Ribosome-binding factor A from Chloroflexota posed a problem of mixed charge. At the site in question, loops crowded with acidic and basic side chains lay beside a helix and offered only scattered hydrophobic surface. A binder had to displace water from these groups and supply suitable partners in its place.

Target sequence: MARTREISKQRIQEGLHQVLADLLRLELRDERLQFVTITSVALDAALATAEVWVCAPAGKPNLQSKILAALDENSPLLRRELAARVRLRRIPALRFRWDPAPDHAAHMEDLIASLPDAHA

Starting antibody Fv: VH: QVQLQQSGPELVKPGASVKISCKASGYDFEDHSINWVKQRPGQGLEWIGRILLFNDDINYSEKFKGKATLTADKSSSTAYMHLSSLTSVDSAVYFCARRDSSSSIEGGFAYWGQGTSVTVSS VL: DILLTQSPAILSVSPGERVSLSCRASQSVGNVLHWYQQRTNGSPRPLIKYATQSVSGIPSRFSGSGSGTDFTLNINSVESEDIADYFCQQGLSTPTTFGAGTKLELK

In silico complex, binder last:
């Protein structure tokens, strides 16, 4: 029972990840989000909320928050398109989170390149 | 009530440069790109390039690299196109345009400036 | 670059006629094909987006059809105010490209 539910949840998470990635690339096509990658999707136990982890090429200090805000602006559209493509009784609320691991090395390189003559 | 207001007509000599402005209003300027389009008399439209302040992304059509330079000023909500080394083939009407509110890179241009006529005469 | 070929180049019509304007792409653009009207000395005005979707505020006599490589703009009863140039645009591939247009004129 518990192992069967965990396998089912992992399959749903993989399905959501694939569909959301396709939506960003093919359907949504928001010009602010063209370089955004979904790195993982994690559902809560009730399947009510999906945490969607994202990254993008490193950039200016507040670019992360701007990307997350732009993703939130698109959340109603993304949920509507998910409803058309996945078979779930209820489409989870989407919560976008920044994945720091891929971005950390690029951020440090960008920060180093911008010291101090470039940063003025 | 998105509006794009362009600078007035330019009459210039060969070899000169011009800078066309496009002042945007009615939306958050950095969240939508400004695209530039050329129209020669009796001809179709040619896409020149786009600028997006959200992530400092600037793209040019290969044909216009070296001819056009796109800049923008967030504080005045104004985009600029600088055209250099003008010749008779640069005589055209130049438009700025913005995609529809979906911000899709595939979207059509929903909002257009009134156009800026550039005439290069000897 | 994706070439868009519009035909006919000039179309002469009487008020009340149904007309069809063709746009053919050199390779598939899916449904990412947009239509514009441009009156003399005017800016392009969006008519149809994504091949078939009406732009808000556009008269219902305008409609679009097609997908892939073959697209059509229909005007089911031409009015005198429809005299203009009509352009298609593909937005799928960079650079975005436009057709050379069809000039609609009165007989």
């Amino acid at each position: 029972m518990a192992r069967t539910r965990e396998i089912s949840k992992q399959r749903i998470q993989e399905g959501l990840h694939q569909v959301l990635a396709d939506l960003l690339r093919l359907e949504l096509r928001d010009e602010r989000l063209q370089f955004v990658t979904i790195t993982s999707v994690a559902l809560d136990a009730a399947l009510a909320t999906a945490e969607v982890w994202v990254c993008a090429p490193a950039g200016k200090p507040n670019l992360q928050s701007k990307i997350l805000a732009a993703l939130d602006e698109n959340s109603p559209l993304l949920r509507r398109e998910l409803a058309a493509r996945v078979r779930l009784r209820r489409i989870p609320a989407l919560r976008f989170r920044w994945d720091p691991a891929p971005d950390h090395a690029a951020h440090m390189e960008d920060l180093i390149a911008s010291l101090p003559d470039a940063h003025a | 009530q998105v509006q794009l207001q362009q600078s007035g007509p330019e009459l210039v000599k060969p070899g000169a440069s011009v800078k066309i402005s496009c002042k945007a209003s009615g939306y958050d300027f950095e969240d939508h790109s400004i695209n530039w389009v050329k129209q020669r008399p009796g001809q179709g439209l040619e896409w020149i390039g786009r600028i997006l302040l959200f992530n400092d992304d600037i793209n040019y059509s290969e044909k216009f690299k070296g001819k056009a330079t796109l800049t923008a000023d967030k504080s005045s909500s104004t985009a600029y196109m600088h055209l250099s080394s003008l010749t008779s083939v640069d005589s055209a009407v130049y438009f700025c345009a913005r995609r529809d509110s979906s911000s899709s890179i595939e979207g059509g241009f929903a909002y257009w400036g009134q156009g800026t006529s550039v005439t290069v005469s000897s | 670059d994706i070439l868009l070929t519009q035909s006919p180049a000039i179309l002469s019509v009487s008020p009340g006629e149904r007309v069809s304007l063709s746009c053919r792409a050199s390779q598939s653009v899916g449904n990412v094909l947009h239509w514009y009207q441009q009156r003399t000395n005017g800016s392009p005005r969006p008519l149809i987006k994504y091949a078939t979707q009406s732009v808000s505020g556009i008269p219902s006599r305008f409609s679009g059809s097609g997908s892939g490589t073959d697209f059509t703009l229909n005007i089911n009863s031409v009015e005198s105010e429809d005299i203009a140039d009509y352009f298609c645009q593909q937005g799928l591939s960079t650079p975005t490209t436009f057709g050379a247009g069809t000039k609609l004129e009165l007989k």

All structures and binding changes here came from computational modelling of the interface, not from measurement. Residues are numbered sequentially along each chain.

## Variant 1

Heavy-chain Arg50 to Lys altered a salt-bridge partner of target Glu31, and Leu53 to Ile a residue that grazed target Lys66. Checked in silico, the pair looked like a large downgrade. No reliable pose emerged. Lysine may have lacked arginine's reach and hydrogen-bonding geometry, although the branched isoleucine could also have been responsible.

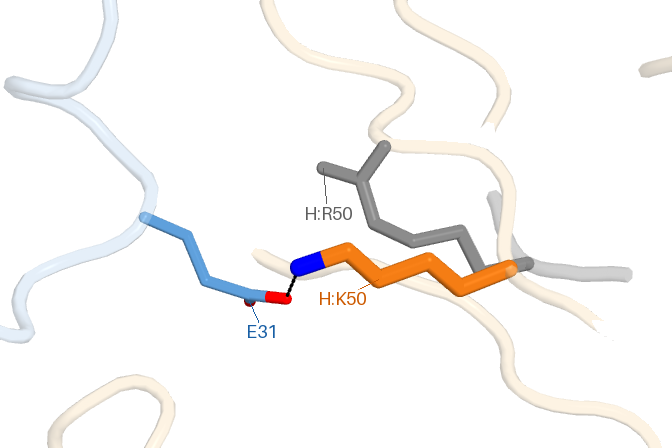
Heavy-chain Arg50 to Lys, with the old side chain gray, the new one orange and target Glu31 blue. Only one of the repeated predictions is pictured each time, with dashes for its possible hydrogen bonds; the text counts only contacts that most of the models share.

## Variant 2

Heavy-chain Phe54 to Asp, Asp56 to Glu and Asp57 to Trp came together. Phe54 had rested against target Arg32, Leu63, Lys66 and Ile67, Asp56 had paired with target Lys60, and Asp57 had brushed target Phe35. The variant was predicted to bind far less tightly than the parent and could not be placed with confidence. Putting a carboxylate on a partly hydrophobic patch was one plausible cause.

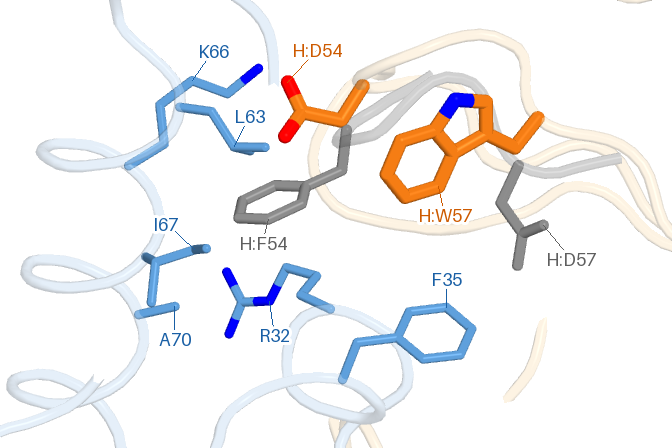
Heavy-chain Phe54 to Asp and Asp57 to Trp, overlaid on the parent's pose near target Phe35, Leu63 and Ile67.

## Variant 3

Heavy-chain Ser104 to Arg replaced a residue that skimmed target Leu28, Arg29 and Asp30, and Gly108 to Pro one without lasting contact. Predicted binding stayed about level, and the parent was kept. Arg104 hydrogen-bonded to the backbone of target Glu27, while Pro108 remained unengaged. Heavy-chain Lys74 approached target Lys66, and their repulsion may have offset any gain.

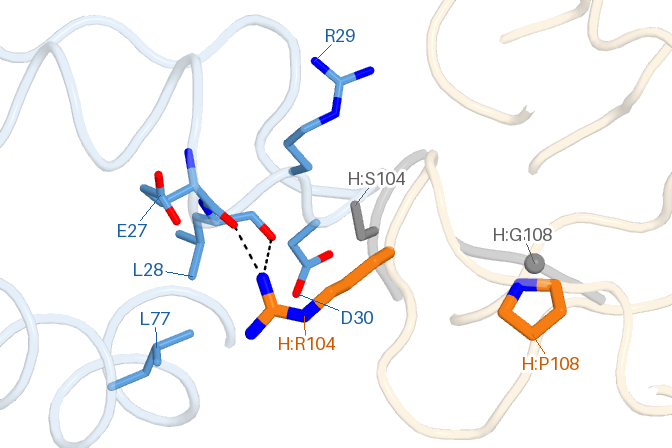
Heavy-chain Ser104 to Arg and Gly108 to Pro, with target Glu27 through Asp30.

## Variant 4

Heavy-chain Ser104 to Gly accompanied Ile105 to Arg. The isoleucine had lain against target Arg29, Glu31 and Gln34, sharing a backbone hydrogen bond with the first. So substituted, the binder was expected to grip more tightly, and it became the parent. In a shifted pose, Arg105 formed a salt bridge with target Glu27, while Gly104 made only glancing contact. The new charge pair probably helped, perhaps aided by glycine's flexibility.

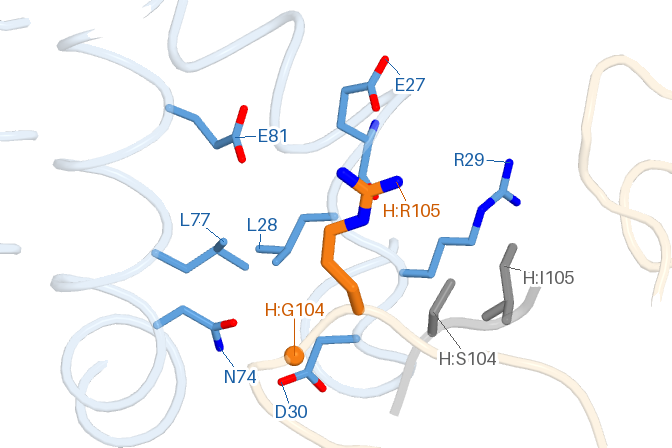
Heavy-chain Ile105 to Arg and Ser104 to Gly near target Glu27 and Arg29, with the old binder overlaid on the new pose.

## Variant 5

Heavy-chain Leu52 to Phe, Phe54 to Leu and Gly104 to Asp changed residues that respectively touched target Glu31, covered the patch around target Leu63, and grazed target Leu28 and Arg29. In simulations the variant was predicted to bind more favorably, and all three substitutions were carried forward.

Phe52 spanned target Glu31 and Arg32, Leu54 retained much of the patch, and Asp104 paired with target Arg29. As the pose shifted, heavy-chain Asp28 and Asp31 formed salt bridges with target Lys66, Asp31 abandoning target Arg32. Better charge matching and redistributed packing may both have contributed.

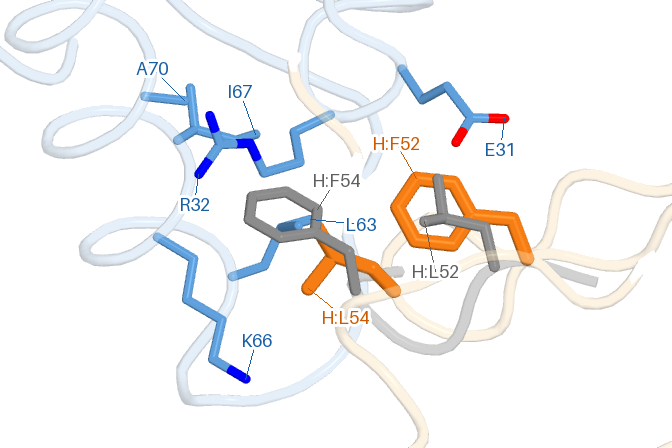
Heavy-chain Phe54 to Leu and Leu52 to Phe, with target Glu31, Arg32, Leu63 and Lys66.

## Variant 6

Heavy-chain Asp57 to Glu lengthened a side chain lying on target Phe35, and Arg99 to Ser shortened one paired with target Glu31. The computational check indicated a severe downgrade. Glu57 kept its packing, but Ser99 hardly reached the target glutamate. The missing salt bridge and the lost bulk of arginine may together have outweighed new hydrogen bonds nearby.

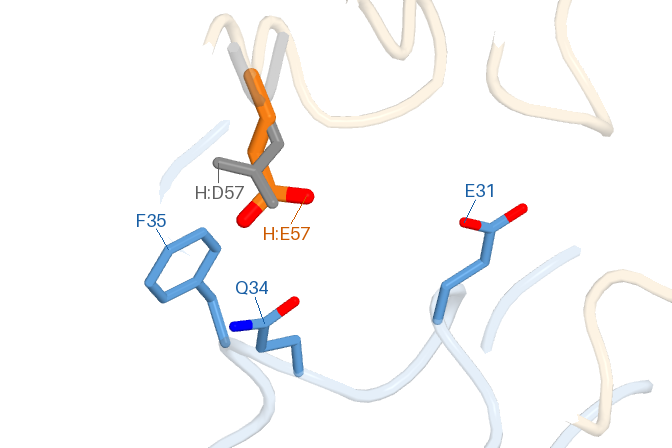
Heavy-chain Asp57 to Glu, with target Glu31, Gln34 and Phe35.

## Variant 7

This variant combined heavy-chain Asp31 to Glu, Ser102 to Arg and Asp104 to Ser. The aspartates had paired with target Lys66 and Arg29 respectively, while Ser102 had bonded to the backbone of target Glu31 and touched target Arg32. The modelled complex held far less tightly than the parent's.

Heavy-chain Glu31 bridged target Arg32 and Lys66, and Arg102 paired with target Glu73, but Ser104 barely met the target. The new salt bridges apparently could not replace a close hold on the target loop.

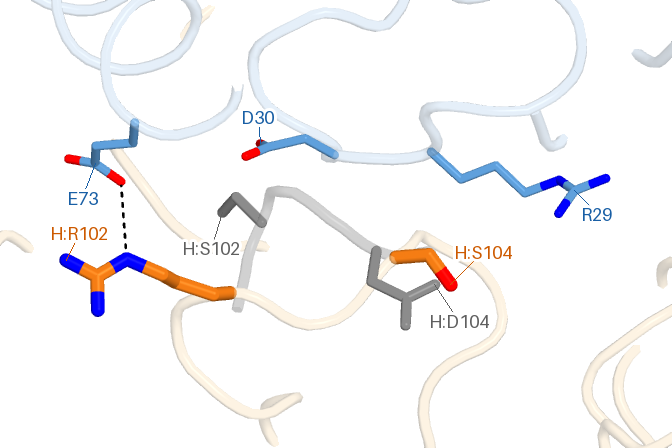
Heavy-chain Ser102 to Arg and Asp104 to Ser near target Arg29, Asp30 and Glu73, with the old binder overlaid on the new pose.

## Variant 8

Heavy-chain Asp31 to Tyr, at a partner of target Lys66, came with Arg105 to Leu. In this parent, Arg105 bonded to the backbone of target Leu28 and Arg29 and lay against target Arg29 and Glu31. Computed binding dropped sharply.

Tyr31 touched target Arg32 and Lys66 but offered no charge. Leu105 preserved the packing without the bond to target Leu28, and heavy-chain Asp104 lost its salt bridge. Packing seemed a poor substitute for these polar contacts.

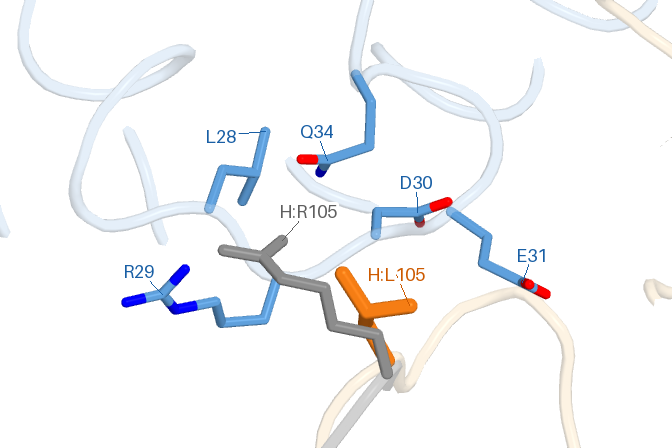
Heavy-chain Arg105 to Leu, with target Leu28, Arg29 and Glu31.

## Variant 9

Heavy-chain Ser33 to Pro and Asn55 to Asp replaced hydrogen-bond partners of target Glu31, with Asn55 also touching target Phe35. With both in place, the predicted grip was much looser, and no dependable pose was found. Proline lacks serine's hydroxyl and backbone NH, while aspartate added negative charge near the target glutamate, so either could have been responsible.

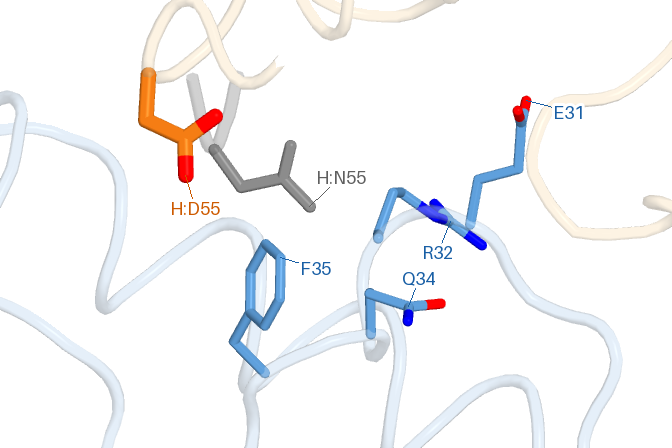
Heavy-chain Asn55 to Asp, overlaid on the parent's pose near target Glu31 and Phe35.

## Variant 10

Heavy-chain Asp57 to Ile and Arg105 to Trp were joined by light-chain Tyr50 to Arg. The old residues had respectively touched target Phe35, held the target loop and grazed target Arg29. The variant was computed to bind less favorably than the parent.

Ile57 kept its packing, but neither Trp105 nor light-chain Arg50 found a steady partner. The pose moved, and heavy-chain Arg50 lost its salt bridge to target Glu31, suggesting that the disturbance had spread.

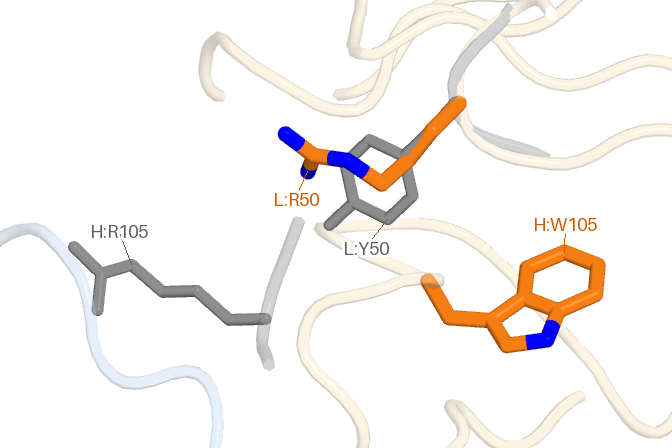
Heavy-chain Arg105 to Trp and light-chain Tyr50 to Arg, with the old binder overlaid on the new pose.

## Variant 11

Heavy-chain Asp104 to Leu and Glu106 to Gln neutralized the salt-bridge partners of target Arg29. In silico, this looked like a major downgrade. Gln106 still lay against that arginine, Leu104 only skirted it, and heavy-chain Ser102 lost its backbone bond to the target. Since glutamine nearly preserves glutamate's shape, lost charge was a likely cause, though neither substitution was tested alone.

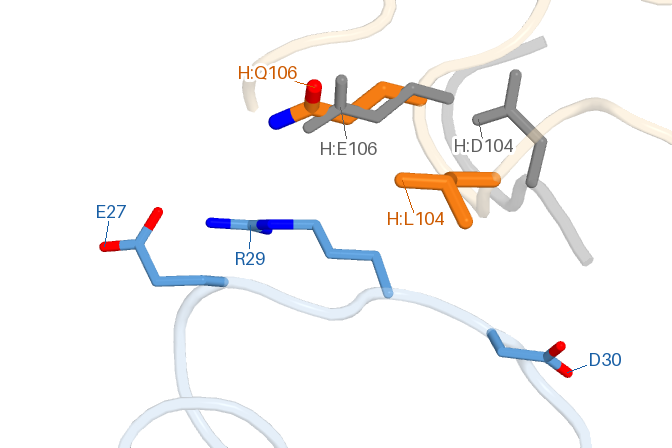
Heavy-chain Asp104 to Leu and Glu106 to Gln, with target Glu27, Arg29 and Asp30.

## Variant 12

Heavy-chain Glu30 to Asp shortened a partner of target Asn62 and Lys66, while Leu53 to Phe enlarged a residue with a backbone hydrogen bond to target Lys60. The complex was predicted to bind more tightly, and this variant became the parent.

Asp30 kept the bond to target Asn62 but gave up the salt bridge. Phe53 added packing against target Lys60, and its ring may have gained more from the lysine's hydrocarbon stem than the lost bridge cost.

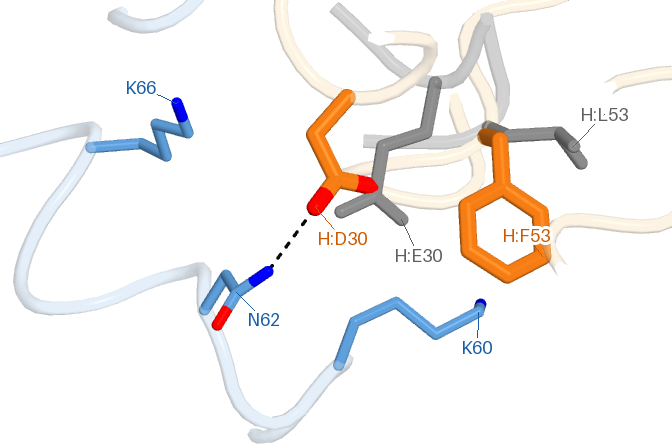
Heavy-chain Glu30 to Asp and Leu53 to Phe, with target Lys60, Asn62 and Lys66.

## Variant 13

Heavy-chain Asp30 to Glu, Ser103 to His and Gly108 to Ala changed a partner of target Asn62, a backbone partner of target Asp30 and an unengaged residue. Modelled binding was about unchanged, so the parent stood.

Glu30 still bonded to target Asn62, His103 engaged target Glu31 and Arg32, and Ala108 stayed clear. Heavy-chain Ser102 lost hydrogen bonds and Arg99 its salt bridge, which suggested that this bridge could be traded for other contacts.

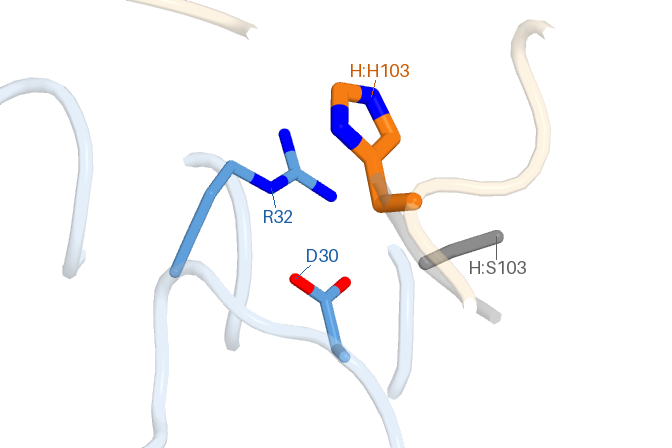
Heavy-chain Ser103 to His, with target Asp30 and Arg32.

## Variant 14

Heavy-chain Phe52 to Ile replaced the ring over target Glu31 and Arg32, and Asp56 to Ser the acid paired with target Lys60. The resulting binder was expected to grip more loosely than the parent. Ile52 reached only target Glu31, and Ser56 scarcely met the lysine. Reduced packing and the missing charge pair were both plausible causes.

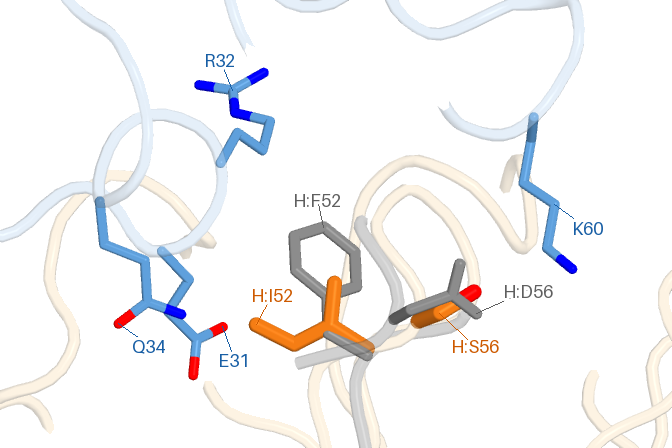
Heavy-chain Phe52 to Ile and Asp56 to Ser, with target Glu31, Arg32 and Lys60.

## Variant 15

Heavy-chain Asn55 to Leu was combined with Ser103 to His. The old residues had bonded to the backbone of target Glu31 and Asp30 respectively. In simulations the variant was predicted to bind about as favorably as the parent, which was retained. Leu55 lay against target Gln34 and Phe35, while His103 kept the backbone bond and added a hydrogen bond to target Glu73. These gains presumably balanced the loss of asparagine's bond.

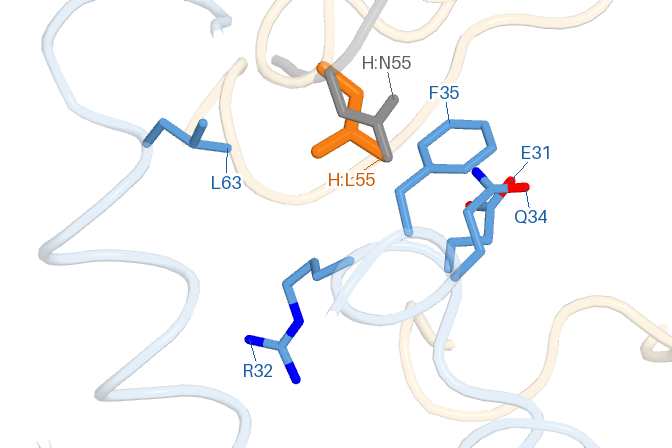
Heavy-chain Asn55 to Leu, with target Glu31, Gln34 and Phe35.

## What the target favored

The best design was variant 12, predicted to bind far better than the start. It carried heavy-chain Glu30 to Asp, Leu52 to Phe, Leu53 to Phe, Phe54 to Leu, Ser104 to Asp and Ile105 to Arg.

Final sequence: VH: QVQLQQSGPELVKPGASVKISCKASGYDFDDHSINWVKQRPGQGLEWIGRIFFLNDDINYSEKFKGKATLTADKSSSTAYMHLSSLTSVDSAVYFCARRDSSSDREGGFAYWGQGTSVTVSS VL: DILLTQSPAILSVSPGERVSLSCRASQSVGNVLHWYQQRTNGSPRPLIKYATQSVSGIPSRFSGSGSGTDFTLNINSVESEDIADYFCQQGLSTPTTFGAGTKLELK

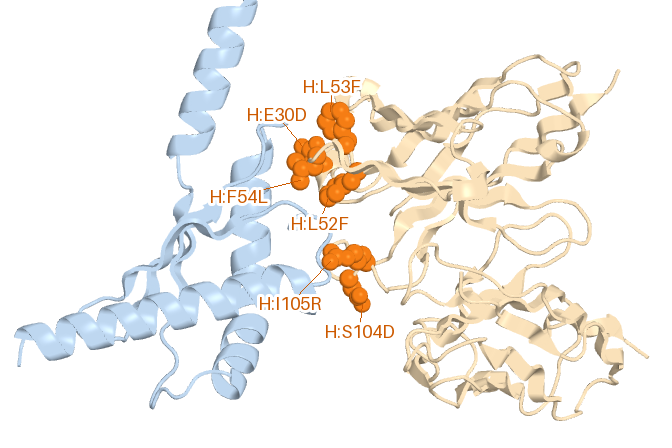
The final complex, with the target pale blue, the binder pale orange and side chains that differ from the start as orange spheres.

The heavy chain carried the interface, and the predictions favored matching charges locally. Its Asp28 and Asp31 faced target Lys66, Asp56 faced target Lys60, and Asp104 and Glu106 faced target Arg29. Heavy-chain Arg50, Arg99 and Ser33 surrounded target Glu31, while Ser102, Ser103 and Arg105 held the target loop's backbone. Aromatic rings at heavy-chain positions 52 and 53, with leucine at 54, supplied nonpolar packing.

Because substitutions came in groups, individual preferences remained inferences. Heavy-chain positions 30, 103 and 108 tolerated change, and 55 accepted leucine. The predictions argued against neutralizing the acids facing target Arg29, shortening the arginines around target Glu31, placing an acid at heavy-chain position 54 or 55, or exchanging heavy-chain Arg105 for a hydrophobic residue.